The surface this binder covers, on a bacterial RNA-binding S4 domain-containing protein, is built from helices and neighbouring loops and is rich in arginine. The binder is a helical miniprotein of 79 residues.

Target sequence: MDVEIRDDMIRLGQVLKLAGVVEDGAQAREAIEAGEVTVNDEVETRRGRQLHPGDTVRLGGEVLTIVRS

Starting binder: QPPPLPPESEEFNILYDFADDFYDANKPFLPEGLSRGEVESMLFGFINKYSGEERERIARLFEEYRDMAVDLFFEILRQ

Predicted starting complex, target first:
């Protein structure tokens, strides 16, 4: 799934919200802090992690690719 | 003016989560053309949604980093 962003940067928690794989920021930070999310194949526990076009995010069976609109 | 909080610091995350919680709770009712002063006032009022130690920590961070809290809200709104 491609996640389109308007800027050159988006934070990890917002990517999950935009993709609709979580309902809100509280769910996003719970999943991230629990180690359920990877960025570029590495577990990321920081919800403010900055992402850029070309980065990949995984949560459960969902694979998200950041793209610039 | 304090220096900007490092990204990924616990204090930054608390302030970011605060702005994000406010956005999530209020997004269906947010008016167009919000000013920075209006956002600051609304965020200040939203502190009352928290209690105990969490509220005190948010209040201290908001008092010190008001401009950053407003910046983070607009960053979230833009996404």

At the outset, the binder's helix 1 lays Phe12 and Tyr16 against target Arg11, while its Asp17, Asp20, Asp21 and Asp24 face the target's Lys17, Arg29 and Arg47. The preceding loop reaches target Arg46, and helix 4 meets target Asp7, Arg11 and Gln14.

All structures and effects on binding here are computed, not measured. Each mutant is made from, and compared with, the best design so far, which I call the baseline.

## Mutant 1: D20A

Binder Asp20, on helix 1, hydrogen-bonds to target Gln14 and forms a salt bridge with target Lys17. Here D20A is predicted to keep binding about steady, and the swap is not kept. Alanine only grazes target Arg47, but binder Tyr16 settles against target Arg47 and Gly48 while giving up its own bond to Gln14. The new packing may offset the lost polar contacts.

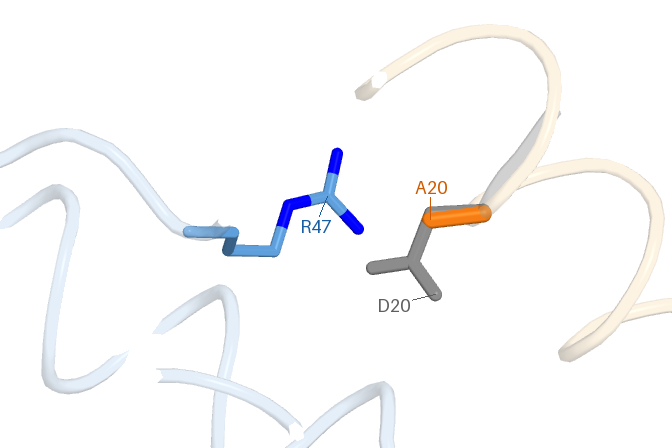
D20A near target Arg47, with the old binder laid onto the new pose; the old side chain is gray, the new one orange and target residues blue. Each close-up shows one of several predicted models, with close polar atoms joined by dashes; only those that persist from model to model count as bonds in the text.

## Mutant 2: D17W

D17W replaces a helix 1 aspartate that pairs with target Arg29 and Arg47. In its presence, predicted binding appears greatly diminished. The mutant cannot be placed reliably on the target, so I can only suspect that a bulky, neutral indole is a poor substitute for a carboxylate between two arginines.

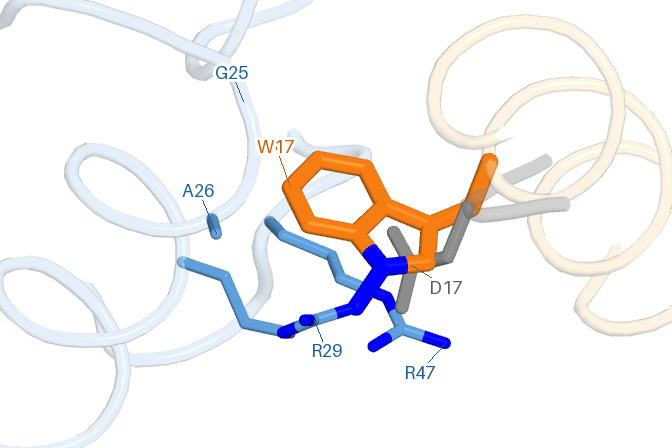
D17W with target Gly25, Ala26, Arg29 and Arg47.

## Mutant 3: N13S

Binder Asn13, a turn earlier, rests against target Arg47. Carrying N13S, the binder forms a modelled interaction stronger than the baseline's, and this mutant becomes the baseline. Serine merely brushes target Arg46, but binder Tyr16 now lies against target Arg47 and Gly48. Binder Asp17 leaves target Arg29 and sits near the like charge of target Glu33. Perhaps the smaller side chain lets the helix seat better against the Arg47 loop.

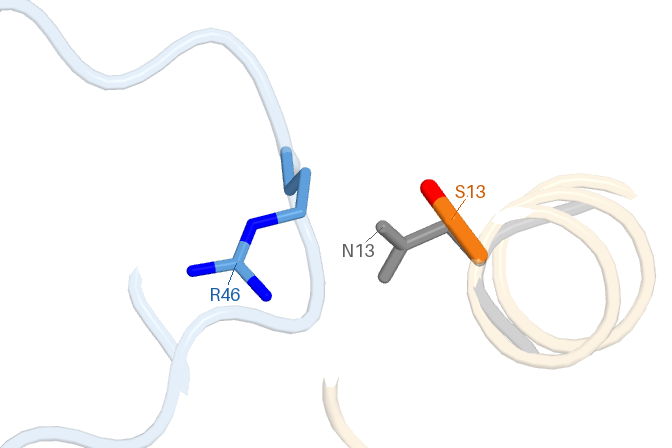
N13S beside target Arg46, with the old binder laid onto the new pose.

## Mutant 4: D24K

Further along helix 1, binder Asp24 pairs with target Lys17 and touches target Gly25. The D24K change sharply decreases predicted affinity. No trustworthy pose emerges, but the likely trouble is the charge reversal, which would set one lysine against another.

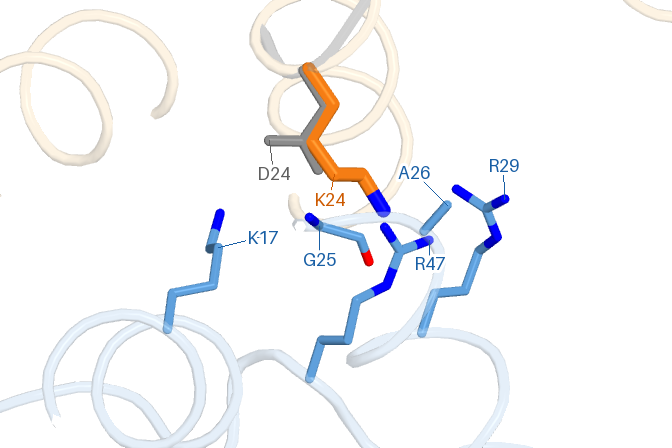
D24K laid onto the earlier design's pose, with target Lys17, Gly25, Arg29 and Arg47.

## Mutant 5: D17Y

Binder Asp17 now forms its salt bridge with target Arg47 alone, close to target Glu33. The D17Y variant is predicted to be a far worse binder than the baseline. Its placement is too uncertain to read contacts from. Presumably any relief from Glu33 counts for less than losing the salt bridge and adding a ring.

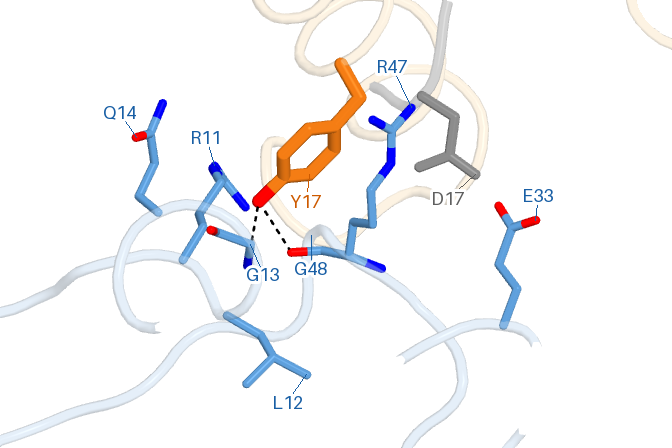
D17Y among target residues including Gln14, Glu33 and Arg47.

## Mutant 6: A59L

Binder Ala59, on helix 3, has no consistent contact with the target. Here A59L leaves computed binding roughly unchanged and is not carried forward. Leucine finds no partner on the target either, which probably explains the indifference.

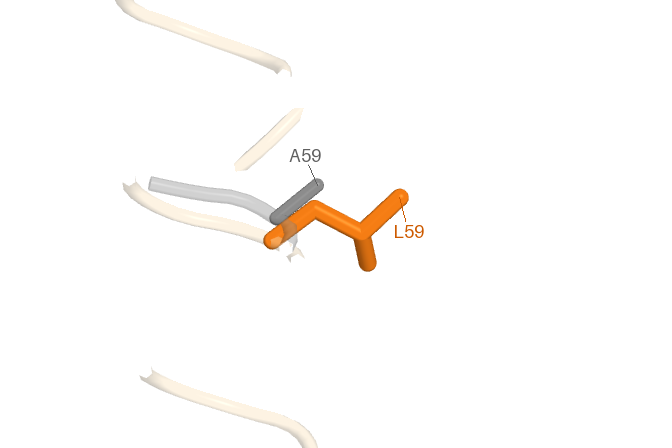
A59L, with no target residue close enough to draw.

## Mutant 7: N26A

Binder Asn26 belongs to helix 1 but does not steadily engage the target. With N26A, binding appears enhanced in the prediction, and the swap joins N13S in the baseline. Alanine also stays clear of the target, so contacts do not explain the gain. Its strong helical preference might stabilize the helix that presents the binding residues.

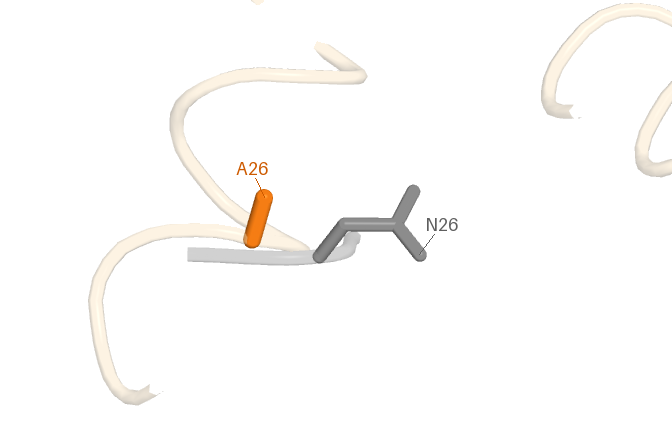
N26A, with no target residue near enough to show.

## Mutant 8: D20A

In this baseline, binder Asp20 pairs with target Arg47 as well as Lys17, and still hydrogen-bonds to target Gln14. Carrying D20A, the binder forms a weaker predicted interaction than the baseline does. Alanine hardly reaches Arg47. Hydrogen bonds from binder Tyr16 to target Gln14 and from binder Asp24 to target Gly25 also go, although binder Glu8 engages target Arg46. The once neutral swap may cost more now because the aspartate has an extra salt bridge to lose.

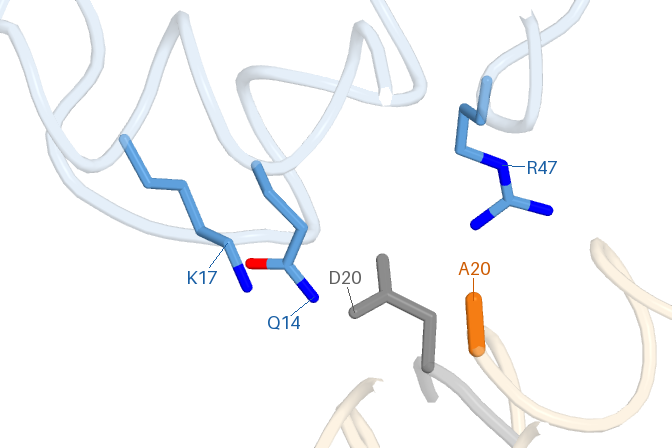
D20A with target Gln14, Lys17 and Arg47.

## Mutant 9: Y16E

Binder Tyr16, on helix 1, lies against target Arg11, Arg47 and Gly48 and hydrogen-bonds to target Gln14. The Y16E change greatly decreases modelled affinity. Glutamate does form a salt bridge with Arg11, but keeps none of the tyrosine's other partners. Even on this basic surface, one charge pair apparently cannot replace a ring that spans several residues.

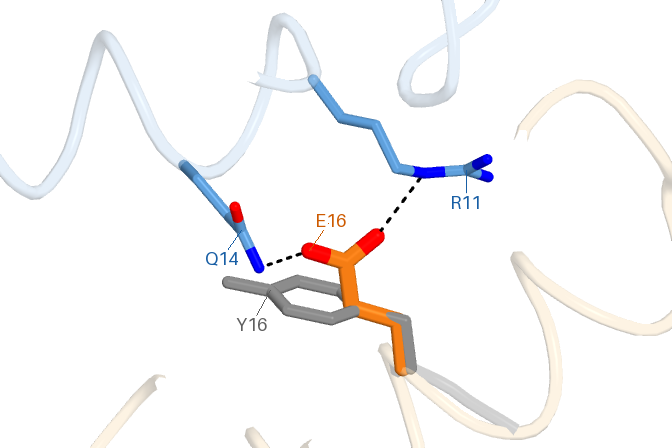
Y16E with target Arg11 and Gln14, the old binder laid onto the new pose.

## Mutant 10: D20Q

D20Q puts an amide in place of the binder carboxylate that links target Gln14, Lys17 and Arg47. This variant is expected to be a far worse binder than the baseline, and it yields no dependable pose. Like alanine, glutamine lacks the charge, and its extra length may also be hard to fit among those three side chains.

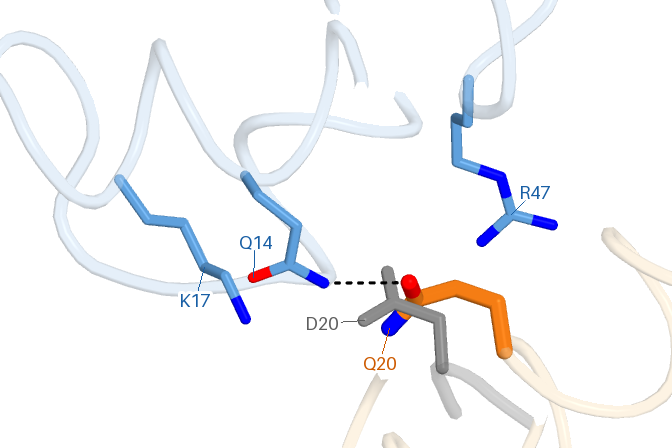
D20Q with target Gln14, Lys17 and Arg47.

## Mutant 11: F12Q

Binder Phe12, early in helix 1, leans on target Arg11. Here F12Q lowers predicted binding steeply. Glutamine only skims target Arg11 and Gln50. Binder Glu8 gains contacts with target Arg46 and Gln50, but binder Asp20 and Asp24 each lose a hydrogen bond. I suspect the flat ring against the arginine helps position the whole helix.

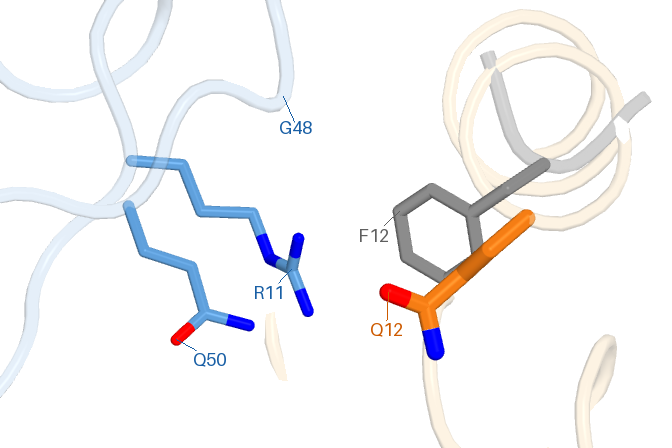
F12Q with target Arg11, Gly48 and Gln50.

## Mutant 12: D17N

D17N keeps the shape of binder Asp17 but removes the charge that pairs with target Arg47 near Glu33. In its presence, computed binding appears diminished. Asparagine still rests on Arg47, with a hydrogen bond in place of the salt bridge. Since size scarcely changes, the charge itself seems worth having, despite the acidic neighbour.

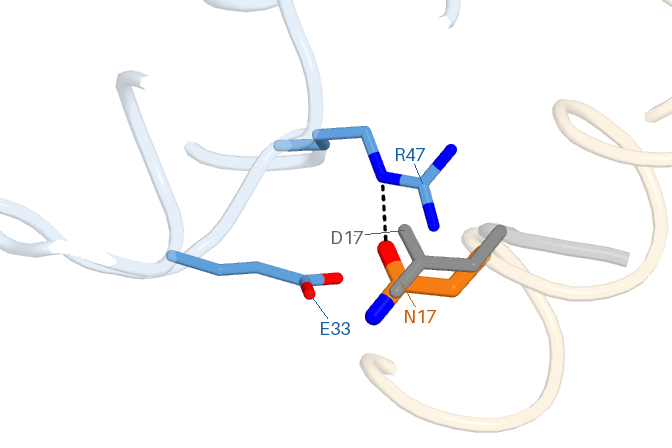
D17N with target Glu33 and Arg47.

## Mutant 13: F12K

F12K exchanges the binder ring lying on target Arg11 for a flexible, positive side chain. Carrying it, the binder forms a far weaker predicted interaction than the baseline does. Lysine sits close to the like charge of Arg11, and binder Asp24 and Gln79 lose contacts with target Gly25 and Ile10, respectively. Repulsion may contribute, but neutral glutamine also fares badly, which points to the missing ring.

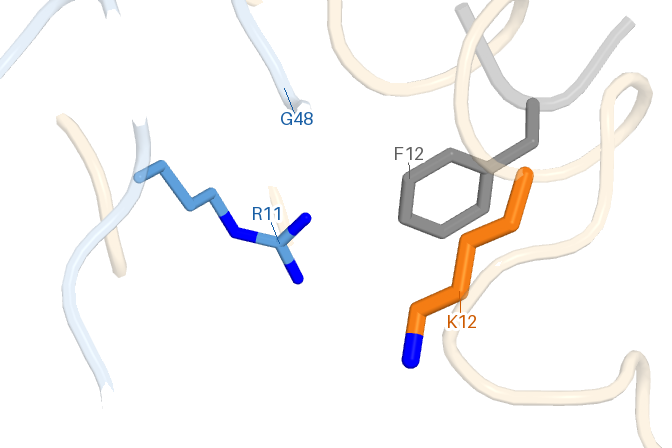
F12K with target Arg11 and Gly48.

## Mutant 14: D17Y

D17Y returns, now alongside N26A, again replacing the aspartate paired with target Arg47. The change greatly decreases predicted affinity. This time there is a pose to read: tyrosine lies against target Arg29 and Arg47, while binder Tyr16 leaves target Gly48 and binder Asp21 loses its salt bridge to Arg47. The ring seems to make its contacts at its neighbours' expense.

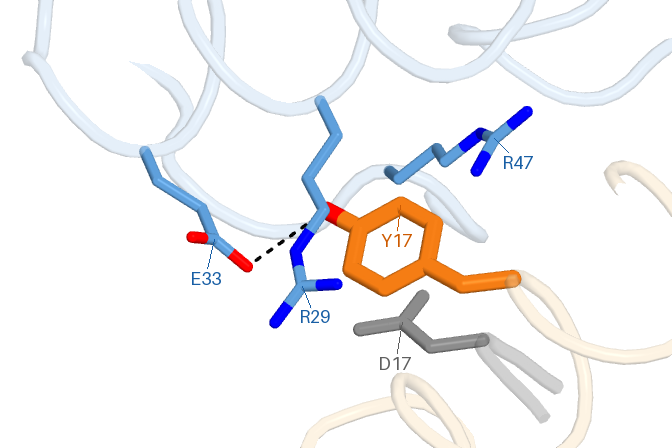
D17Y with target Arg29, Glu33 and Arg47.

## Mutant 15: D17W

D17W removes the same salt bridge to target Arg47 from the current baseline. The variant is modelled as a far worse binder. Tryptophan spreads over target Gly13, Gly25, Arg29 and Arg47, yet binder Tyr16 and Asp21 lose the same contacts as with tyrosine. Both rings cost more than asparagine, suggesting that bulk adds to the penalty of losing the charge.

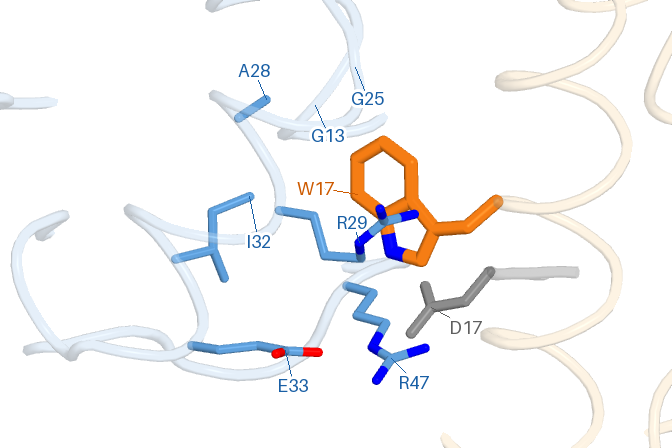
D17W among target residues including Gly13, Gly25, Arg29 and Arg47.

## Mutant 16: P7E

Binder Pro7, in the loop before helix 1, makes only glancing contact with target Arg46. Here P7E raises predicted binding and enters the baseline. Glutamate forms a salt bridge with target Arg11 and both touches and hydrogen-bonds to target Gln50, and there is a backbone hydrogen bond to Arg46. These contacts probably anchor the loop, and removing proline may help its backbone adapt.

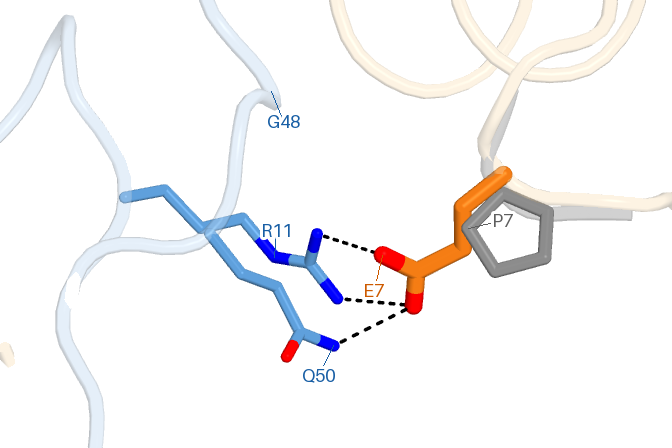
P7E with target Arg11, Gly48 and Gln50.

## Mutant 17: I76Y

Binder Ile76, on helix 4, just brushes target Gln14. With I76Y, modelled binding appears greatly diminished. Tyrosine presses against Gln14, and contacts along helix 1 rearrange. Binder Asp17 and Asp20 pair with target Arg29, but binder Phe12 leaves target Arg11 and binder Tyr16 loses its hydrogen bond to Gln14. The larger side chain may lever the binder out of its seat.

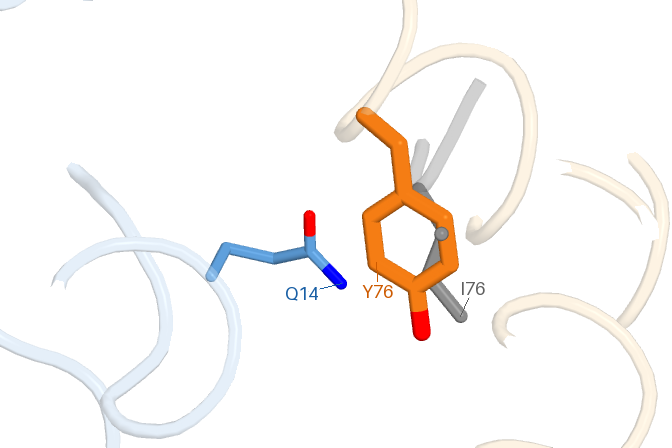
I76Y beside target Gln14.

## Mutant 18: D21W

Binder Asp21, on helix 1, forms salt bridges with target Arg29 and Arg47. Carrying D21W, the binder is predicted to hold the target far more weakly than the baseline does. Tryptophan finds no lasting contact. Although binder Ser13 gains a hydrogen bond to Arg47, binder Phe12, Tyr16 and Asp20 each lose a contact. Releasing the two arginines probably unsettles the wider interface.

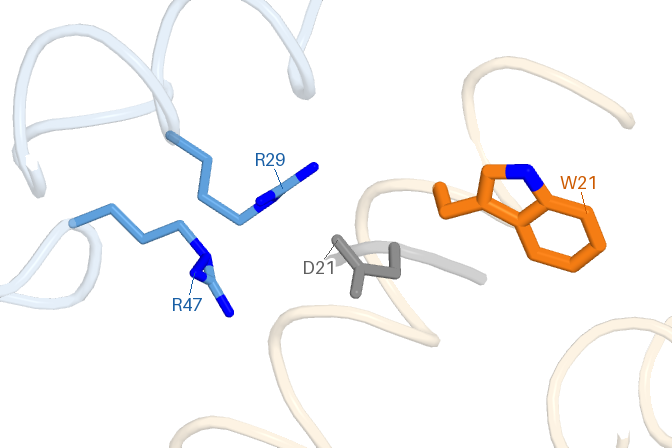
D21W with target Arg29 and Arg47.

## What this target wants

The best design is mutant 16, which combines P7E, N13S and N26A and is predicted to bind far better than the starting binder.

Final binder: QPPPLPEESEEFSILYDFADDFYDAAKPFLPEGLSRGEVESMLFGFINKYSGEERERIARLFEEYRDMAVDLFFEILRQ

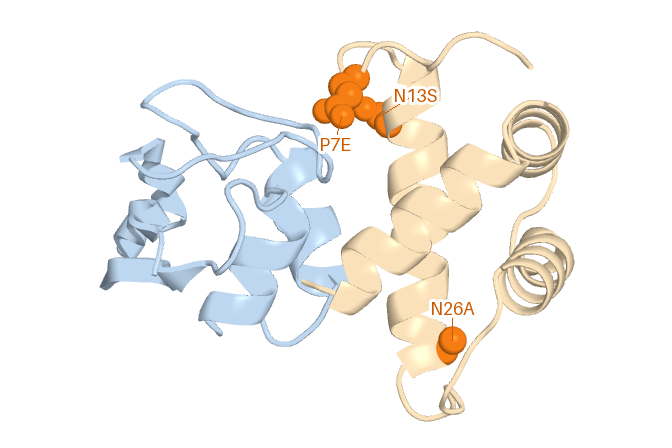
The final complex, with the target pale blue, the binder pale orange and side chains that differ from the start as orange spheres.

The predictions favor a helix with an aromatic patch followed by an acidic stripe. Binder Phe12 and Tyr16 supply the rings against target Arg11, with Tyr16 also reaching target Gln14, Arg47 and Gly48. Aspartates at binder positions 17, 20, 21 and 24 meet target Lys17, Arg29 and Arg47. From the flanks, binder Glu7 and Glu75 both pair with target Arg11, and binder Gln79 touches target Met9, Ile10 and Gln14, though positions 75 and 79 are untested. Serine at binder position 13 and alanine at 26 are preferred to asparagine, probably for indirect reasons.

The predictions disfavor trading either ring for a polar or charged side chain, neutralizing or reversing the acidic stripe, and putting large aromatics at binder positions 17, 21 or 76. A side chain that touches more of this target can still lower expected affinity, apparently by displacing the contacts around it.